Engineer: The target is a type II toxin-antitoxin system RelE/ParE family toxin from Verrucomicrobiae: MTVEFLDEARWELEEAALWYESREPGLGQRFAREVARVVERIAAHPLLWRERPGGWRRVNCPVFPYQVAYFIRDETIYIAAVAHSHRRPGYWAPRMRP

The starting nanobody, numbered sequentially, is: QVQLQESGGGLVMTGGSLRLSCAVSGRTFIIDSVAWFRQAPGKEREFVSGMSLLDDSTYSADSVKDRFTISRDKTKNTVYLQMNSLKPEDTAVYYCAASLTPDIESLSKLHTYYYWGQGTQVTVSS

Analyst: Every structure and effect on binding described here comes from computation rather than measurement.

Engineer: What happens with the binder substitutions Phe29Tyr in CDR1 and Tyr115Trp in CDR3?

Analyst: The modelled interaction gets weaker. Tyr29 hydrogen-bonds to the backbone of target Ala17 and Leu18, where phenylalanine packed. Trp115 keeps the contacts with target Arg10 and Glu14 and adds Leu13, which binder Leu100 lets go. Neither substitution can be blamed alone, and the starting design remains the incumbent.

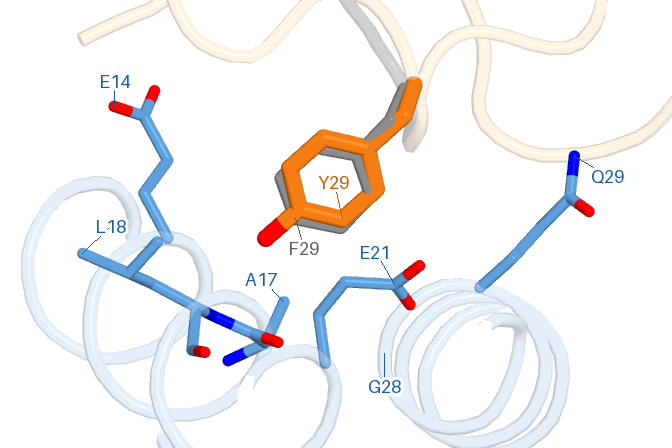
Phe29Tyr beside target Ala17, Leu18 and Glu21, with the old side chain gray, the new one orange and target residues blue. Here and below, any dashes link polar atoms that lie close in one sampled model; some don't hold up in repeat predictions, and the text doesn't count them.

Engineer: What about Phe29Asp?

Analyst: It is predicted to be very harmful. Phenylalanine rests against target Ala17, Leu18, Glu21 and Gly28, whereas the variant has no reliable placement. Losing the ring and putting a negative charge near Glu21 probably both hurt.

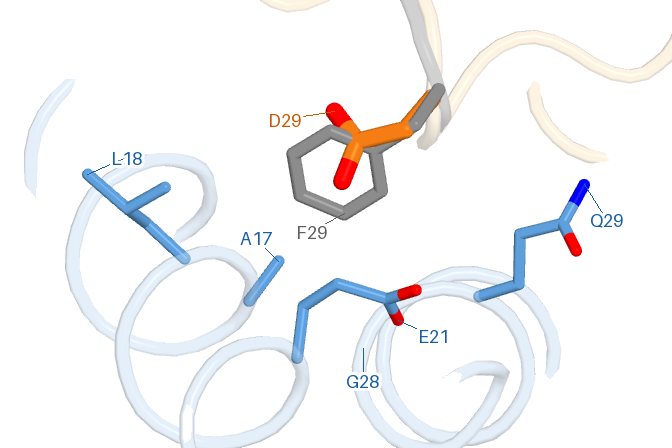
Phe29Asp overlaid on the earlier pose, near target Ala17, Leu18 and Glu21.

Engineer: And Leu100Glu, in CDR3?

Analyst: The modelled interaction gets much weaker, with no dependable pose. Leucine touches target Leu13 and Ala32, a nonpolar patch that probably cannot compensate a carboxylate for the water it loses.

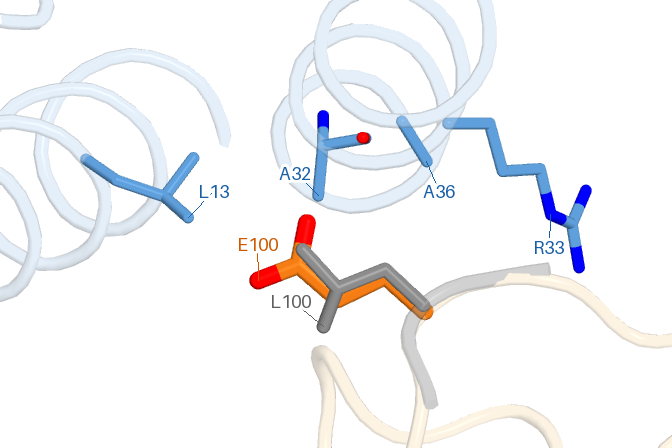
Leu100Glu overlaid on the earlier pose, near target Leu13 and Ala32.

Engineer: How do Leu100Thr and Tyr114Thr fare together in CDR3?

Analyst: The pair is predicted to be helpful, and this variant becomes the incumbent. Thr100 loses target Leu13 but stays against Ala32 and hydrogen-bonds to its backbone. Thr114 keeps target Phe5 and the backbone hydrogen bond to Arg10, while packing against Arg10 instead of Val39. Binder Gln1 also gains contacts with target Asp7 and Glu14. This comparison cannot divide the credit.

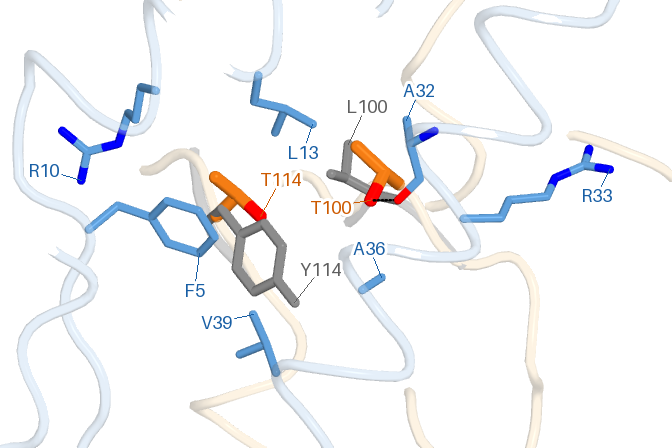
Leu100Thr and Tyr114Thr with target Phe5, Arg10, Leu13, Ala32 and Val39.

Engineer: What does Phe29Tyr do alongside Ser106Arg in CDR3?

Analyst: Together they are predicted to be very harmful. Phe29 sat against the target's helices and Ser106 grazed target Glu40, but the variant cannot be placed reliably. Both variants containing Tyr29 fare worse, which casts suspicion on its hydroxyl without isolating it.

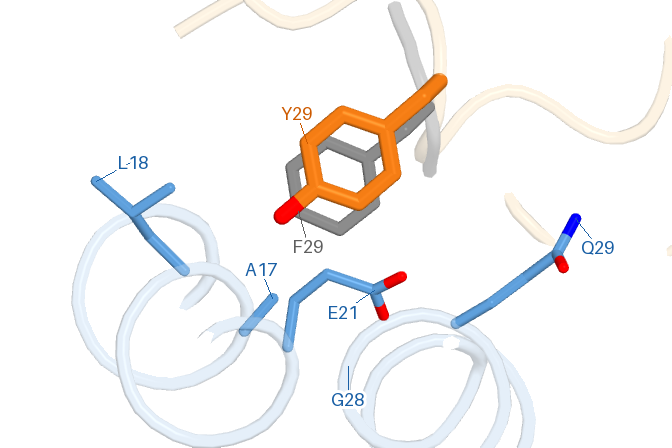
Phe29Tyr overlaid on the earlier pose, near target Ala17, Leu18 and Gly28.

Engineer: And Asp32Glu in CDR1, with Tyr115Ile?

Analyst: The modelled interaction weakens sharply, leaving the new contacts uncertain. Asp32 formed a salt bridge with target Arg33, while Tyr115 lay against target Arg10 and Glu14 and hydrogen-bonded to the latter. The longer acid may fit poorly, or isoleucine may fail to replace the ring.

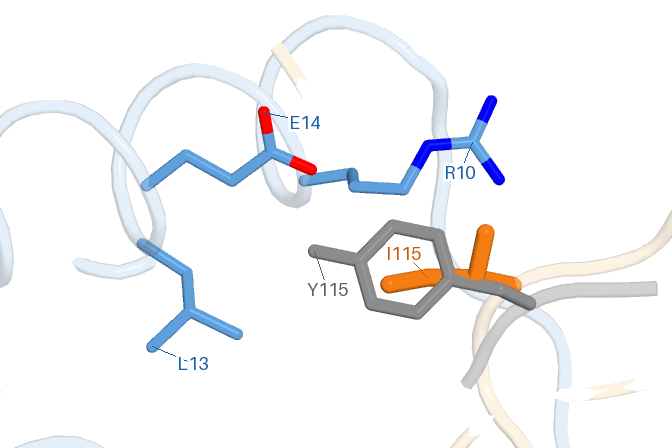
Tyr115Ile with target Arg10, Leu13 and Glu14.

Engineer: What comes of Lys109Pro in CDR3?

Analyst: It is predicted to be harmful. Neither residue touches the target consistently, so contacts do not explain this. Proline might restrict the loop's shape unfavorably.

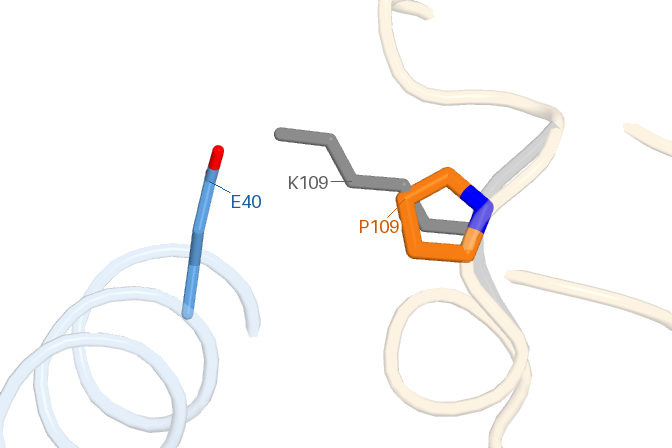
Lys109Pro with target Glu40.

Engineer: How about Arg27Asn in CDR1?

Analyst: The modelled interaction gets stronger, and Asn27 joins both threonines in the incumbent. Arginine formed salt bridges with target Glu14 and Glu15, whereas asparagine hydrogen-bonds to Glu14 and rests against Leu18. Salt bridges exposed to water often contribute little, so a shorter side chain lying against the helix may be worth more.

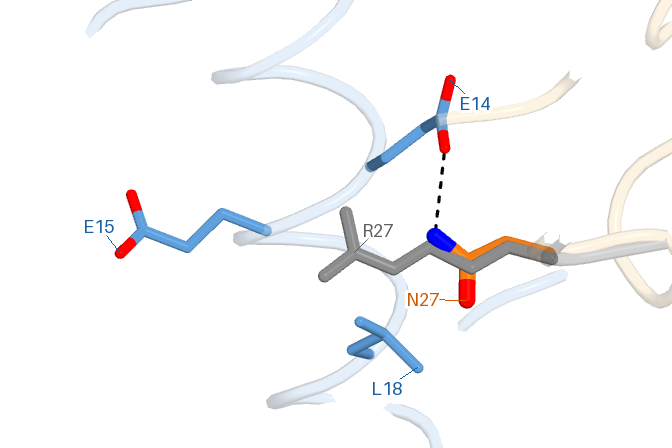
Arg27Asn with target Glu14, Glu15 and Leu18.

Engineer: What if Thr100Leu restores the original residue?

Analyst: That is predicted to be harmless but no help, so Thr100 stays. Leucine trades the hydrogen bond to target Ala32 for packing across Leu13, Ala32 and Ala36. The tie suggests that the earlier paired gain owed more to Tyr114Thr.

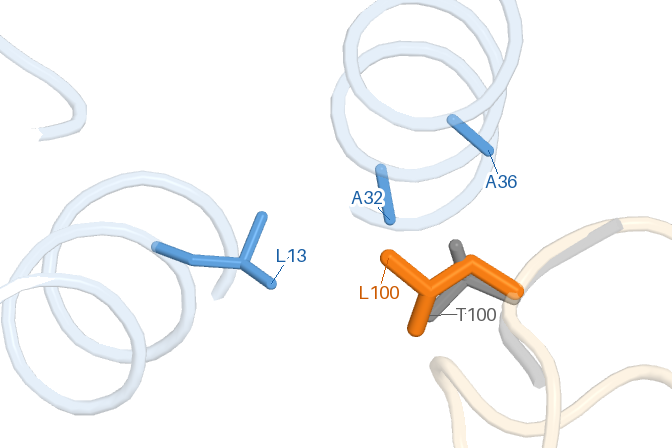
Thr100Leu with target Leu13, Ala32 and Ala36.

Engineer: And Thr114Phe?

Analyst: It is predicted to be helpful and enters the incumbent. Phenylalanine gives up packing on target Arg10 but keeps the backbone hydrogen bond and the Phe5 contact, and reaches Leu13, Ala36 and Val39. This hydrophobic patch seems to suit a plain ring. The original tyrosine's drawback may therefore have been its hydroxyl rather than its bulk.

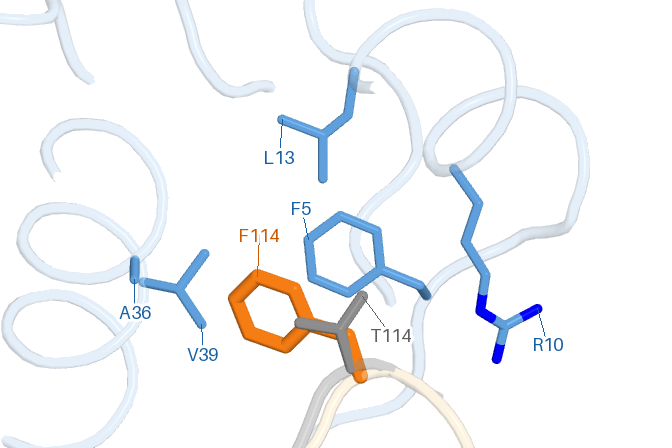
Thr114Phe with target Phe5, Arg10, Leu13, Ala36 and Val39.

Engineer: What happens with Asp32Trp and, in CDR3, Pro102Trp?

Analyst: The modelled interaction becomes far weaker, and no trustworthy pose emerges. Asp32 bonded to target Gln29 and Arg33, and Pro102 leaned on that same arginine. Two bulky rings may crowd the site while removing its charge pairing.

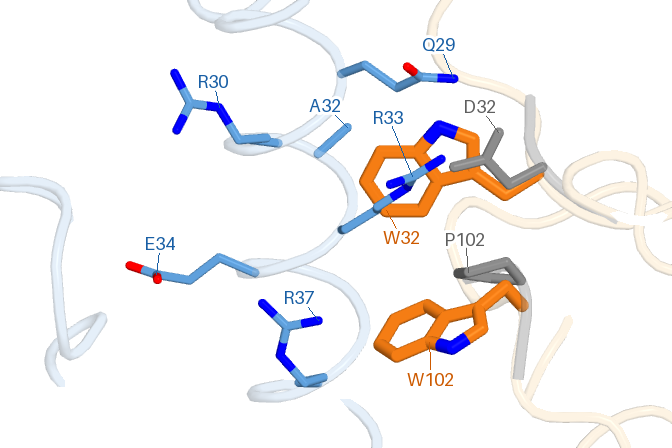
Asp32Trp and Pro102Trp overlaid on the earlier pose, near target Gln29 and Arg33.

Engineer: Does Ser106Thr change anything?

Analyst: Predicted binding stays about the same, so serine remains. Either side chain only brushes target Glu40, which probably leaves the added methyl little to do.

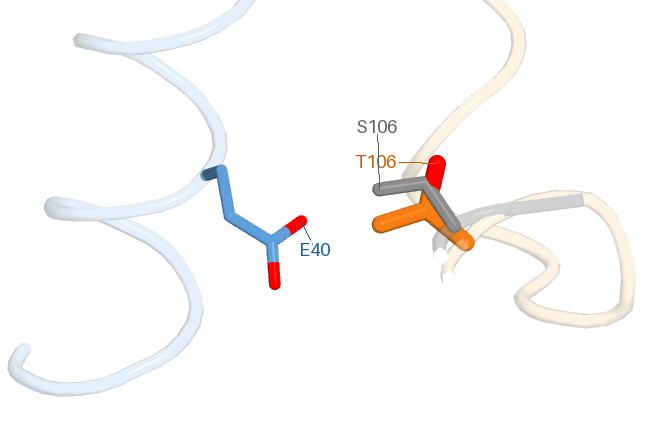
Ser106Thr with target Glu40.

Engineer: What about Phe29His with Leu110Thr in CDR3?

Analyst: The combination is predicted to be very harmful, and its pose is unresolved. Leu110 scarcely reached target Thr2, whereas Phe29 lay across target Ala17, Leu18, Glu21 and Gly28. The more polar histidine is the likelier cause, though it is not isolated.

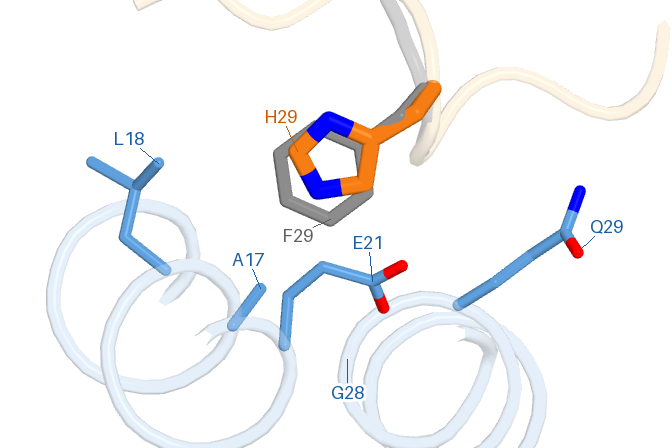
Phe29His overlaid on the earlier pose, near target Ala17, Leu18 and Glu21.

Engineer: And Asp32Gln alone?

Analyst: The modelled interaction gets much weaker. The hydrogen bond to target Gln29 and the salt bridge to Arg33 give way to a contact with Ala36. The binder shifts, bringing its Asp55 near the like-charged target Glu40. Asp32 appears to help hold this design in position.

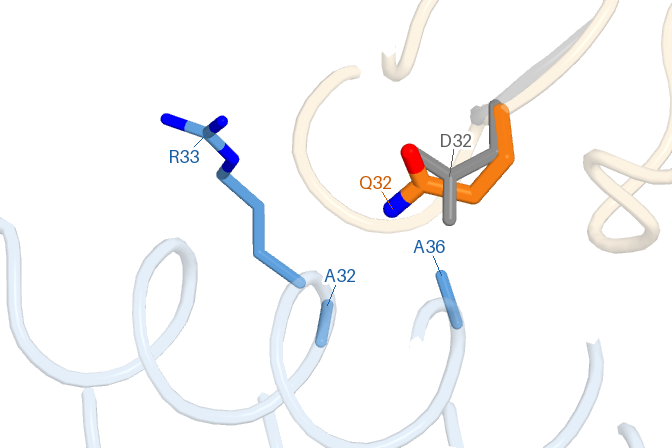
Asp32Gln with the old binder overlaid on the new pose, near target Ala32, Arg33 and Ala36.

Engineer: How does Asp32Lys fare with His111Trp in CDR3?

Analyst: This pair is predicted to be very harmful, with no credible placement. Lysine puts a positive charge where aspartate paired with target Arg33, and tryptophan may not fit where histidine met target Val3 and Ala43. Either could be responsible.

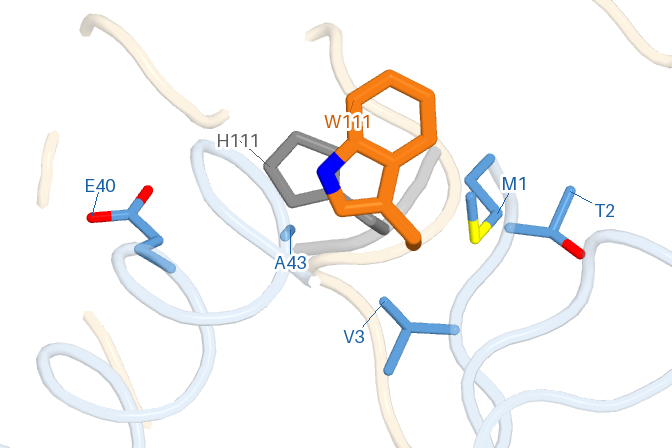
His111Trp overlaid on the earlier pose, near target Val3, Glu40 and Ala43.

Engineer: What does Asn27Ile do?

Analyst: The modelled interaction is essentially unchanged, and Asn27 stays. Isoleucine loses the hydrogen bond to target Glu14 but packs against both Glu14 and Leu18, so that bond seems replaceable.

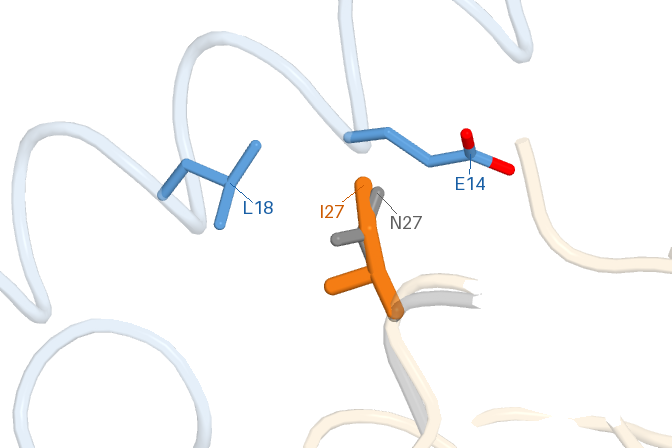
Asn27Ile with target Glu14 and Leu18.

Engineer: And Thr112Ala in CDR3?

Analyst: It is predicted to be harmful. A marginal contact with target Glu40 disappears, and binder Asp32 stops packing against target Gln29. Ser106Thr lost that same packing without penalty, so the contacts explain little.

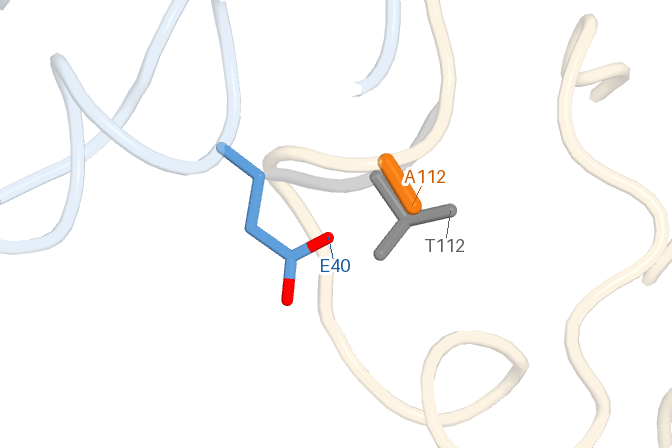
Thr112Ala with target Glu40.

Engineer: What about Asn27Arg together with Asp32Gln?

Analyst: The pair is predicted to be harmless, with no gain, so the incumbent stands. Arg27 trades target Leu18 for salt bridges with Glu14 and Glu15, while Gln32 only skims target Gln29 and Arg33. This is surprising, since each residue fared worse separately. Arginine may steady the pose once Asp32 is gone, and the effects evidently do not simply add.

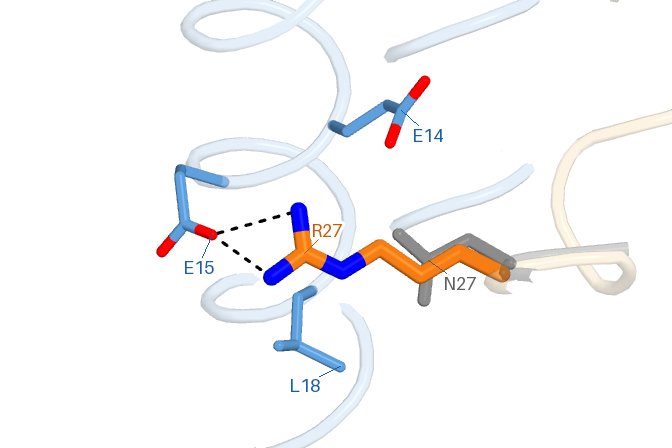
Asn27Arg with target Glu14, Glu15 and Leu18.

Engineer: Which design is best overall?

Analyst: The incumbent carries Arg27Asn, Leu100Thr and Tyr114Phe. Its modelled interaction is far stronger than the starting design's, and its interface is predicted with confidence: QVQLQESGGGLVMTGGSLRLSCAVSGNTFIIDSVAWFRQAPGKEREFVSGMSLLDDSTYSADSVKDRFTISRDKTKNTVYLQMNSLKPEDTAVYYCAASTTPDIESLSKLHTYFYWGQGTQVTVSS

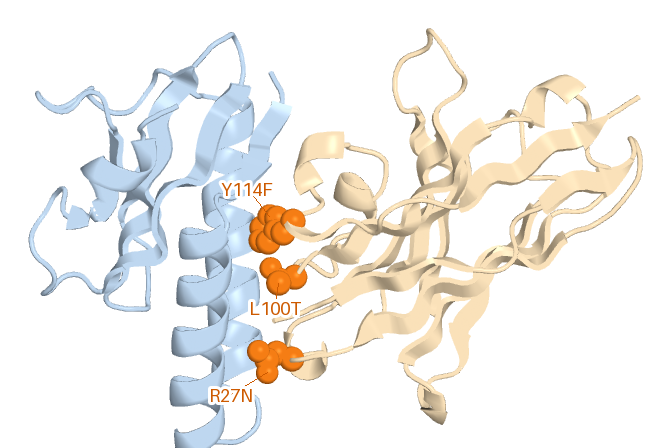
The final complex, with the target pale blue, the binder pale orange and side chains that differ from the start as orange spheres.

Engineer: What does this target want from a binder?

Analyst: The predictions favor phenylalanine at binder position 29, against target Ala17, Leu18, Glu21 and Gly28, and at 114, against target Phe5, Leu13, Ala36 and Val39. They also favor keeping Asp32 opposite target Gln29 and Arg33, and Tyr115 against target Arg10 and Glu14, although Tyr115 is only ever replaced in pairs.

Binder position 27 accepts asparagine or isoleucine, both reaching target Leu18, and 100 accepts threonine or leucine. The predictions discourage acids at 29 and 100, proline at 109, alanine at 112 and, less certainly, polar rings at 29. They also discourage replacing Asp32, whose loss is tolerated here only when Gln32 comes with Arg27.